# Nanobody substitutions against an ImmA/IrrE family metallo-endopeptidase

The target is an ImmA/IrrE family metallo-endopeptidase from Kocuria.

Target sequence: MYDPWEHAEQLGLSVRYTPSLGTMGLYEHGTIWLLPDMAQRVERCVLAHELSHAVHGDEPTNDRALYARREQRADREAARWLISEGDLRRCAQMTDDMGAWALELDVTGWILTARLQDLEKENAA

Starting nanobody sequence: QWQLVESGGGLVQAGGSLRLSCTASGFTLPILYMGWYRQTAGNEREWVAFIILNRVTFYADSVKGRFTISRDNAKNTVYLQMNSLKPEDTAVYYCATSSFLGSSDRSWGQGTPVTVSS

Predicted complex (target, then binder):
Amino acid sequence: MYDPWEHAEQLGLSVRYTPSLGTMGLYEHGTIWLLPDMAQRVERCVLAHELSHAVHGDEPTNDRALYARREQRADREAARWLISEGDLRRCAQMTDDMGAWALELDVTGWILTARLQDLEKENAA
Amino acid sequence: QWQLVESGGGLVQAGGSLRLSCTASGFTLPILYMGWYRQTAGNEREWVAFIILNRVTFYADSVKGRFTISRDNAKNTVYLQMNSLKPEDTAVYYCATSSFLGSSDRSWGQGTPVTVSS
């Protein structure tokens, strides 16, 4: 099972917390900053999202279109790391309640949605 | 109020095919989930196939390879193509839709009966 804390360690990244962060997570120059006191499921997804920025060397940008594309890629990549297609097929065999899938997979609803959207694009080919 | 209208049910011989349709109207939010369920007398309604967005499909093991779900967004219609039908596929088939992930938010149709004779 993918563990984003292990992933950050393997990449040699620092993970730090600050309550004055204006967002849930931020990657800057080898450090991932997280808002403290997030639910563990939320923190797990936010950390994976920031790891995508770290892997791609994303630097802050004023370009709104580039920022939006990078955010979408980060959610898609985090969702791929956190959720396999096999995980989705297993969840479907247990229940058709997708809210329950997010709980079973220990992810947020937006990460589950990102994974489903990613499958949608794969199936368009 | 959302309305769901199923059609395409009927009587068919084993080995035959039917195509079910479900058209949604009266909704104000984009539909995320469209699915088909079936129910026999004295039993709980069981999940058969569903489609999320336009192309992400899931099938119950009992129908894989025989049934195909698809969706036409322009018509807000979901289809269930049922091939190689067996007598055990006999049931009332229900359509369900939702704009949300949770099962408690689903809207249901009235059902369309399907009978597969041997």

All structures and outcomes described here come from computational prediction and assessment of the interface, not from measurement.

## Loop contacts with the target's Glu120, Asp96 and Asp97

The starting nanobody is the first parent, the design against which a candidate is judged, and its residues are numbered sequentially along the chain. The first candidate carries L53G in CDR2, where Leu53 rests against the target's Gln117 and Glu120. It ranks far lower than the parent and yields no reliable model of the complex. Glycine probably gives up useful packing against the nonpolar stems of these side chains, and it may also loosen the loop.

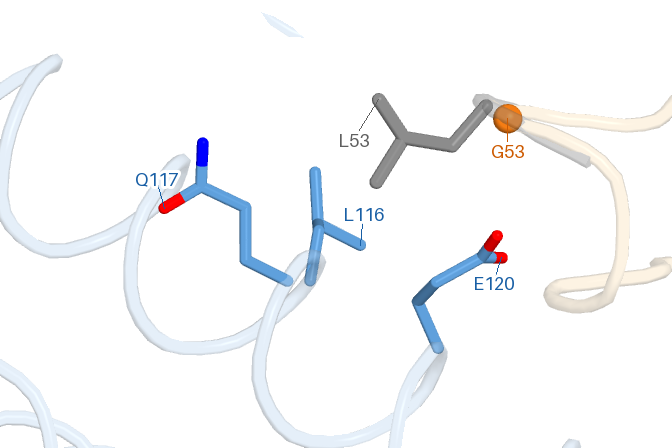
L53G is laid onto the parent's pose, with the old side chain in gray, the new residue in orange and the target's Leu116, Gln117 and Glu120 in blue. Dashes in these pictures mark polar contacts in a single prediction; a bond that most other predictions lack is treated as absent in the text.

In CDR3, S103K replaces a small serine that lies against the target's Asp97. Predicted binding is greatly reduced, and the lysine cannot be placed with confidence. A positive charge beside an aspartate looks attractive, but a salt bridge needs suitable geometry, and this site may lack room for a long side chain.

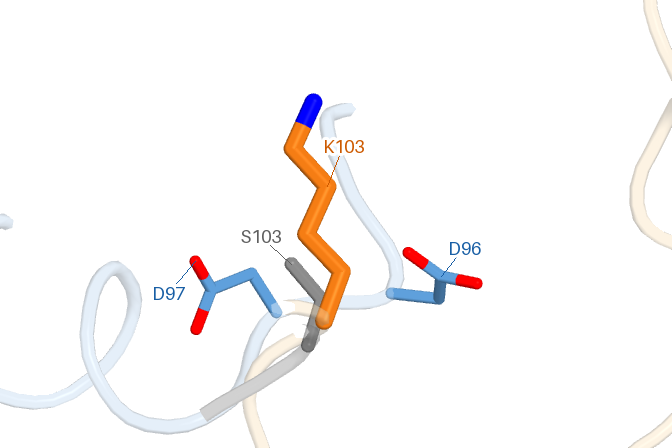
S103K is overlaid on the parent's pose beside the target's Asp96 and Asp97.

The next candidate combines N54R in CDR2 with R106Y in CDR3. Asn54 hydrogen-bonds to the target's Glu120 through both backbone and side chain, while Arg106 lies against the target's Asp96, forming a salt bridge and a hydrogen bond to its backbone. The pair ranks lower, and its binding mode is uncertain. Tyrosine cannot keep the salt bridge, and arginine may be too long for position 54, but the effects cannot be separated.

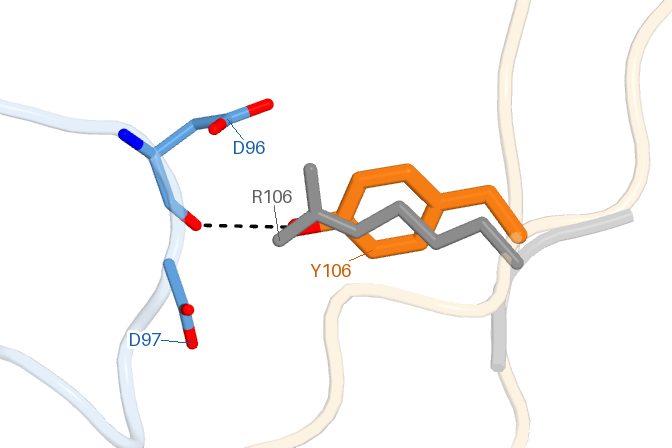
R106Y is shown with the target's Asp96 and Asp97.

L53V returns to the leucine that touches the target's Gln117 and Glu120. Predicted binding is sharply reduced, with no dependable arrangement of the two proteins. Valine is hydrophobic but shorter than leucine, so this result and the glycine result together suggest that reach matters here.

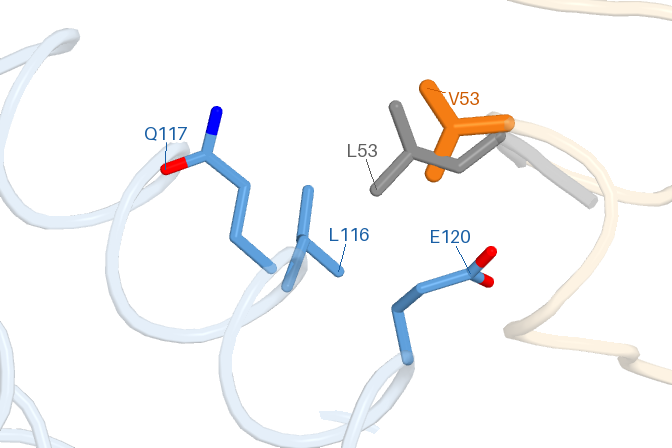
L53V is superimposed on the parent's pose near the target's Leu116, Gln117 and Glu120.

## The patch around the target's Trp101 and the neighboring loop

F58N and Y59F alter adjacent CDR2 residues. Phe58 sits against the target's Leu88, Arg89, Ala92 and Trp101, whereas Tyr59 only grazes its Gln93. This candidate ranks far lower, and its contacts cannot be assigned. Placing a small polar amide on a largely nonpolar surface is a plausible cause, although Y59F may contribute.

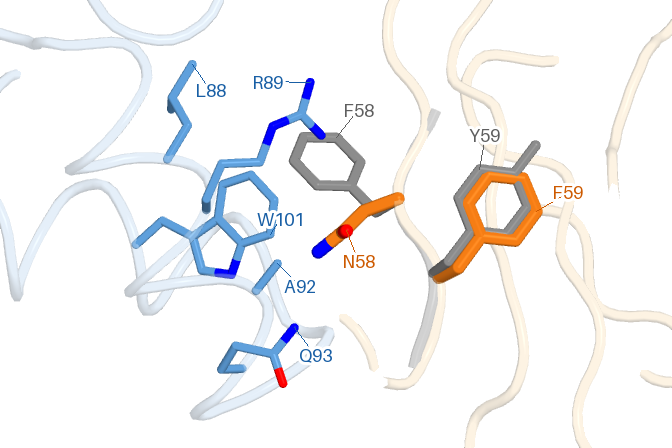
F58N and Y59F are laid onto the parent's pose with the target's Leu88, Arg89, Ala92, Gln93 and Trp101.

S103R puts arginine in place of the serine next to the target's Asp97. Predicted binding is reduced, and the modelled complex is unreliable. The penalty is milder than with lysine, but both results suggest that a long, positively charged side chain suits this position poorly.

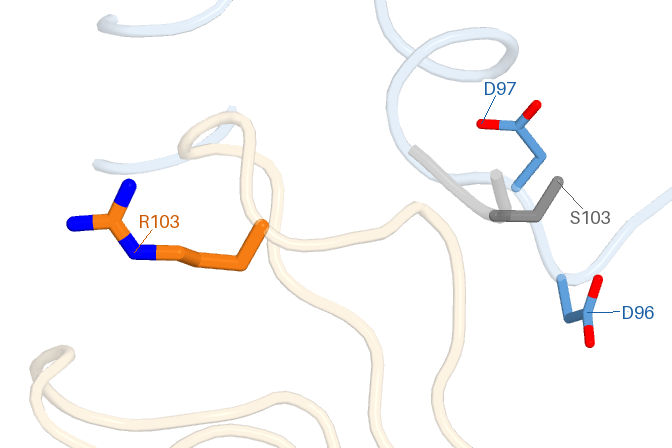
S103R is overlaid on the parent's pose next to the target's Asp96 and Asp97.

I52F changes a CDR2 isoleucine that nestles among the target's Met98, Trp101 and Leu116. The candidate ranks far below the parent and has no well-defined placement on the target. Although phenylalanine keeps the site hydrophobic, its rigid ring probably needs more space than these residues leave.

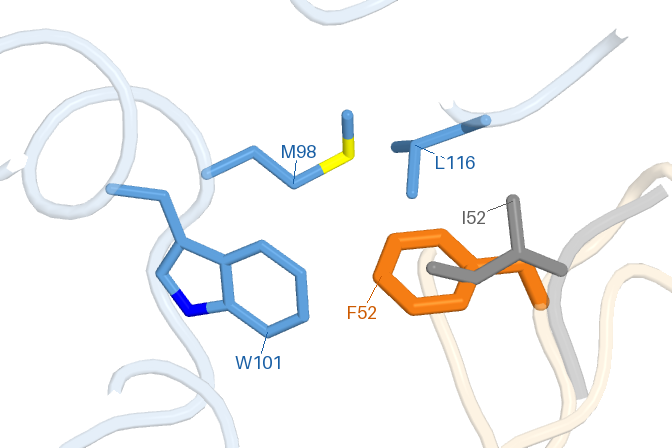
I52F is shown among the target's Met98, Trp101 and Leu116.

Another candidate pairs I52L with F58L. Both original residues touch the target's Trp101, with Ile52 also meeting its Met98 and Leu116, and Phe58 its Leu88, Arg89 and Ala92. Predicted binding is greatly reduced, and no trustworthy contacts emerge. Leucine moves the branch point at position 52 and removes the flat ring at position 58, and either change could spoil a close fit.

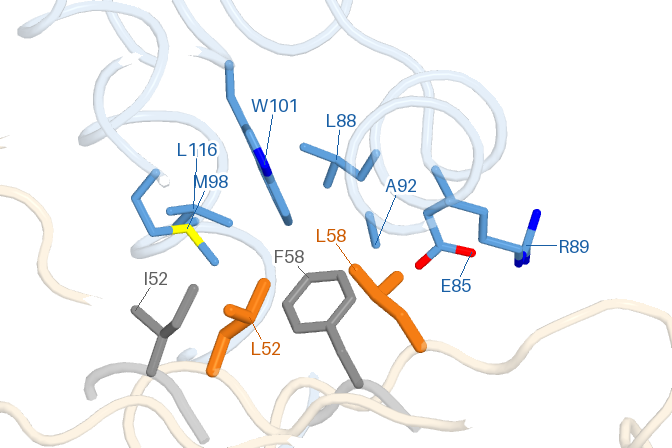
I52L and F58L appear with target residues including Leu88, Arg89, Ala92, Met98, Trp101 and Leu116.

F58Y adds a hydroxyl to the ring that lies against the target's Leu88, Arg89, Ala92 and Trp101. It ranks far lower, without a credible bound structure. The hydroxyl may crowd the patch or become buried without a hydrogen-bond partner, either of which can make a conservative substitution costly.

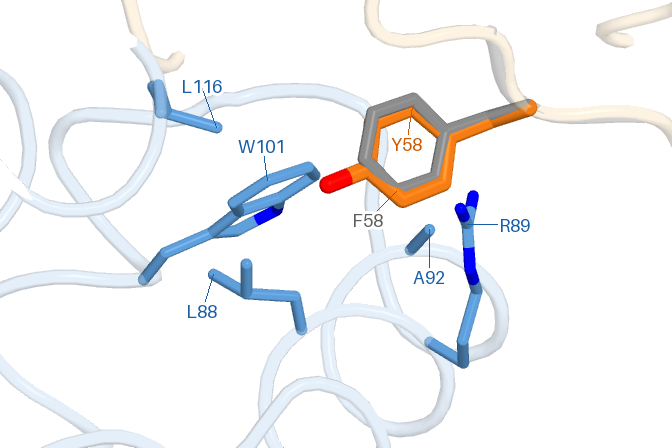
F58Y is superimposed on the parent's pose with the target's Leu88, Arg89, Ala92, Trp101 and Leu116.

L101H changes the nanobody's Leu101, a CDR3 residue in contact with the target's Met98. Predicted binding is strongly reduced, and the histidine's position remains uncertain. A polar imidazole is probably a poorer partner than leucine for the nonpolar methionine side chain.

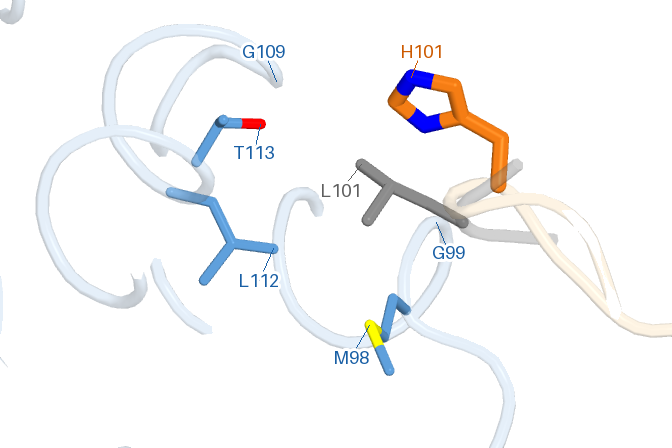
L101H is shown near the target's Met98, Gly99, Gly109, Leu112 and Thr113.

F58L now appears alone, replacing the ring that meets the target's Leu88, Arg89, Ala92 and Trp101. This candidate ranks far lower and gives no reliable complex. Hydrophobic character alone seems insufficient without the shape of phenylalanine. F58L could therefore account for the earlier result with I52L, leaving the effect of that substitution unknown.

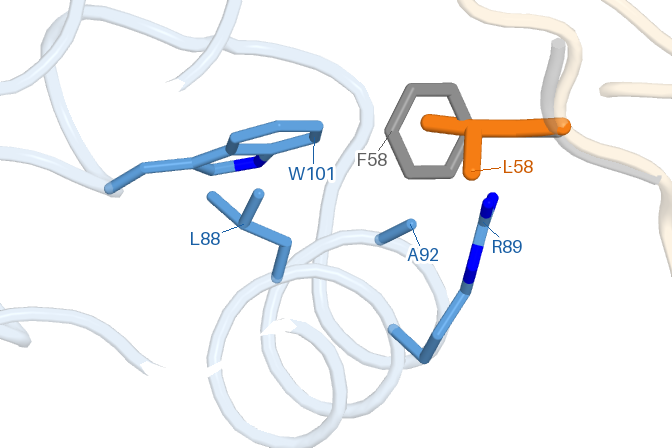
F58L is laid onto the parent's pose against the target's Leu88, Arg89, Ala92 and Trp101.

## The target's Asp96 and C-terminal helix

R55I and R106Y each replace an arginine. In CDR2, Arg55 forms a salt bridge with the target's Glu120, makes backbone hydrogen bonds to Glu120 and Asn123, and lies along both residues and Ala124. Arg106 pairs with the target's Asp96. Predicted binding is greatly reduced, and the binding mode is unresolved. Losing charge pairing at both acidic sites is a likely reason, though neither substitution is tested alone.

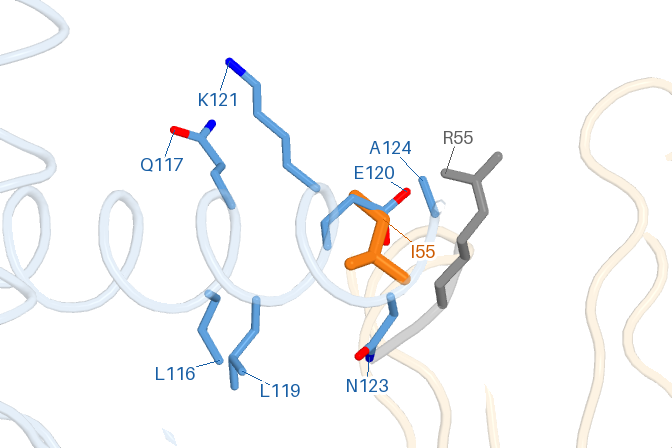
R55I is overlaid on the parent's pose near target residues including Glu120, Asn123 and Ala124.

F50M and N54S both fall in CDR2, where Phe50 contacts the target's Asp96 and Trp101, and Asn54 hydrogen-bonds to its Glu120. The candidate ranks far higher and becomes the parent, so both substitutions are carried forward. Met50 touches the same target residues, and Ser54 keeps the backbone and side-chain hydrogen bonds. Elsewhere, the nanobody's Thr57 loses its backbone hydrogen bond to the target's Arg89, and Arg106 loses its close packing with Asp96. These contacts do not explain the gain. Flexible methionine or compact serine may fit with less strain, but neither can be credited separately.

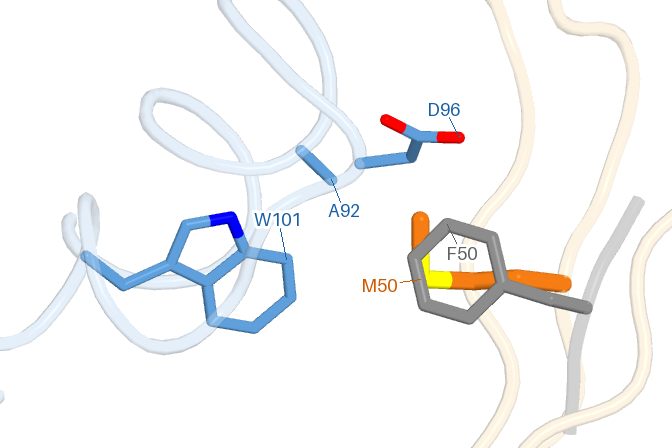
F50M is shown with the target's Ala92, Asp96 and Trp101.

## The target's helical face and Met98

On the new parent, F58M is combined with F100R. Phe58 still covers the target's Leu88, Arg89, Ala92 and Trp101, while Phe100 in CDR3 leans on its Met98. Predicted binding is reduced. Met58 loses the Arg89 contact but keeps the others, and Arg100 only brushes Met98. The nanobody's Leu101 gains a backbone-to-backbone hydrogen bond with Met98, and its Ser103 and Arg106 settle against the target's Asp97 and Asp96, respectively. These additions apparently do not make up for the lost aromatic packing.

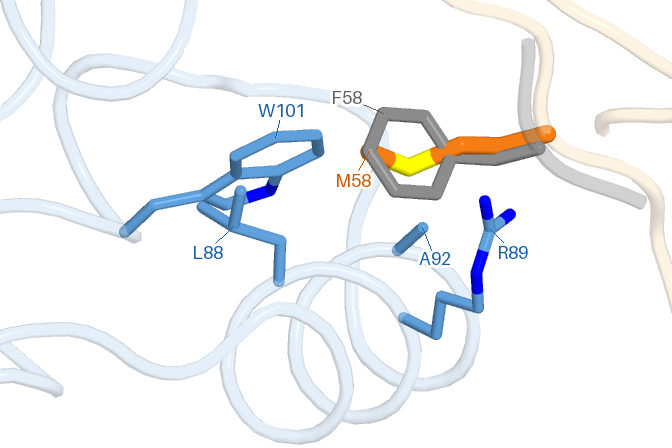
F58M appears beside the target's Leu88, Arg89, Ala92 and Trp101.

I52V with F58L shortens the isoleucine that touches the target's Met98, Trp101 and Leu116, and replaces the ring on the adjoining patch around Leu88 and Ala92. The pair ranks far below the parent, with no convincing placement on the target. Because F58L alone is very costly in the starting design, this result says little about valine at position 52.

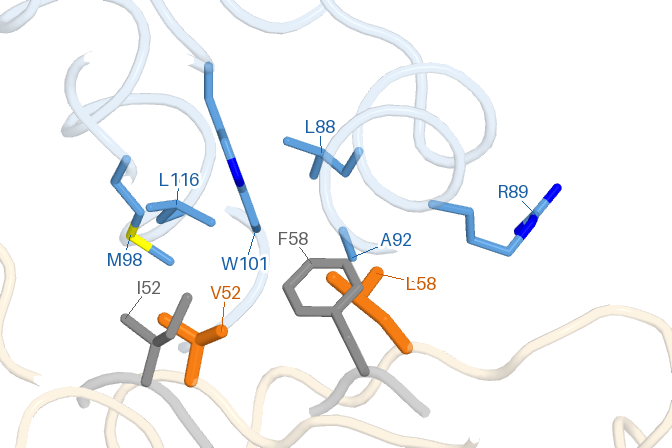
I52V and F58L are shown with the target's Leu88, Arg89, Ala92, Met98, Trp101 and Leu116.

R55K and V56Y change the arginine that pairs with the target's Glu120 and the neighboring valine that contacts its Leu119 and Glu120. Predicted binding is sharply reduced, and the new contacts cannot be read reliably. Lysine keeps the charge but lacks arginine's broad guanidinium group, while tyrosine may be too bulky against the helix. Either or both could be responsible.

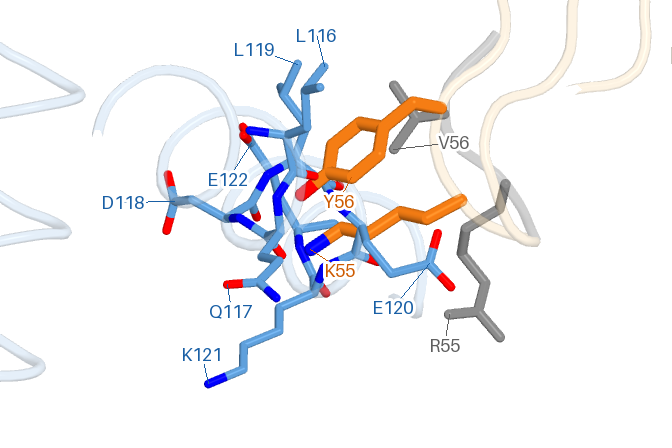
R55K and V56Y are laid onto the parent's pose along the target's Leu116 to Glu122.

G102F introduces a side chain at a CDR3 glycine that has no consistent contact with the target. Predicted binding is greatly improved, and the substitution is kept. Phe102 lies against the target's Met98, Gly109 and Leu112, and the nanobody's framework residue Asp61 gains contact with the target's Gln93. The ring probably covers nonpolar surface that the parent leaves unused, with the absence of a side chain on Gly109 allowing a close approach.

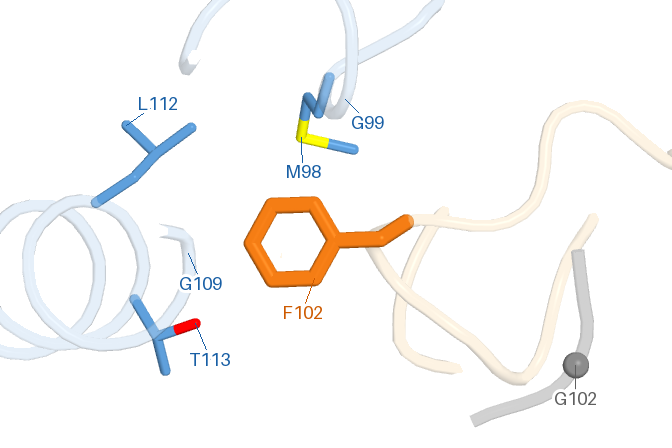
G102F is shown with the previous binder laid onto the new pose, near the target's Met98, Gly99, Gly109, Leu112 and Thr113.

## The interface as a whole

The best design carries F50M, N54S and G102F. It ranks far higher than the starting nanobody, and its interface is predicted with confidence.

Final nanobody sequence: QWQLVESGGGLVQAGGSLRLSCTASGFTLPILYMGWYRQTAGNEREWVAMIILSRVTFYADSVKGRFTISRDNAKNTVYLQMNSLKPEDTAVYYCATSSFLFSSDRSWGQGTPVTVSS

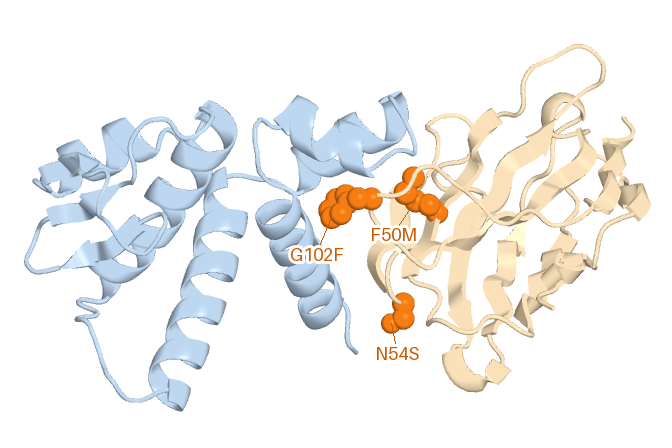
The whole final complex is shown with the target in pale blue, the nanobody in pale orange and the side chains introduced by F50M, N54S and G102F as orange spheres.

The predictions favor a binder that closely fits the nonpolar surface around the target's Met98 and Trp101. The nanobody's Met50, Ile52 and Phe58 gather around the tryptophan, while its Tyr33, Leu101 and Phe102 meet the methionine. Shape appears to matter as much as hydrophobicity: phenylalanine is preferred at positions 58 and 102, but isoleucine is preferred to it at 52. Leucine suits positions 53 and 101, and methionine at 50 is favored together with a small hydrogen-bonding serine at 54.

Around this core, the favored design supplies polar partners for the target's acidic residues. Ser54 and Arg55 engage Glu120, with the compact Val56 alongside, while Tyr37 and Arg106 engage Asp96. The case for keeping the arginines and valine rests on their modelled contacts and on paired substitutions.

The predictions disfavor shortening Leu53, putting a ring at position 52, exchanging Phe58 even for tyrosine or leucine, and placing histidine at 101. They also favor serine over lysine or arginine at 103, despite the negative charge nearby on the target.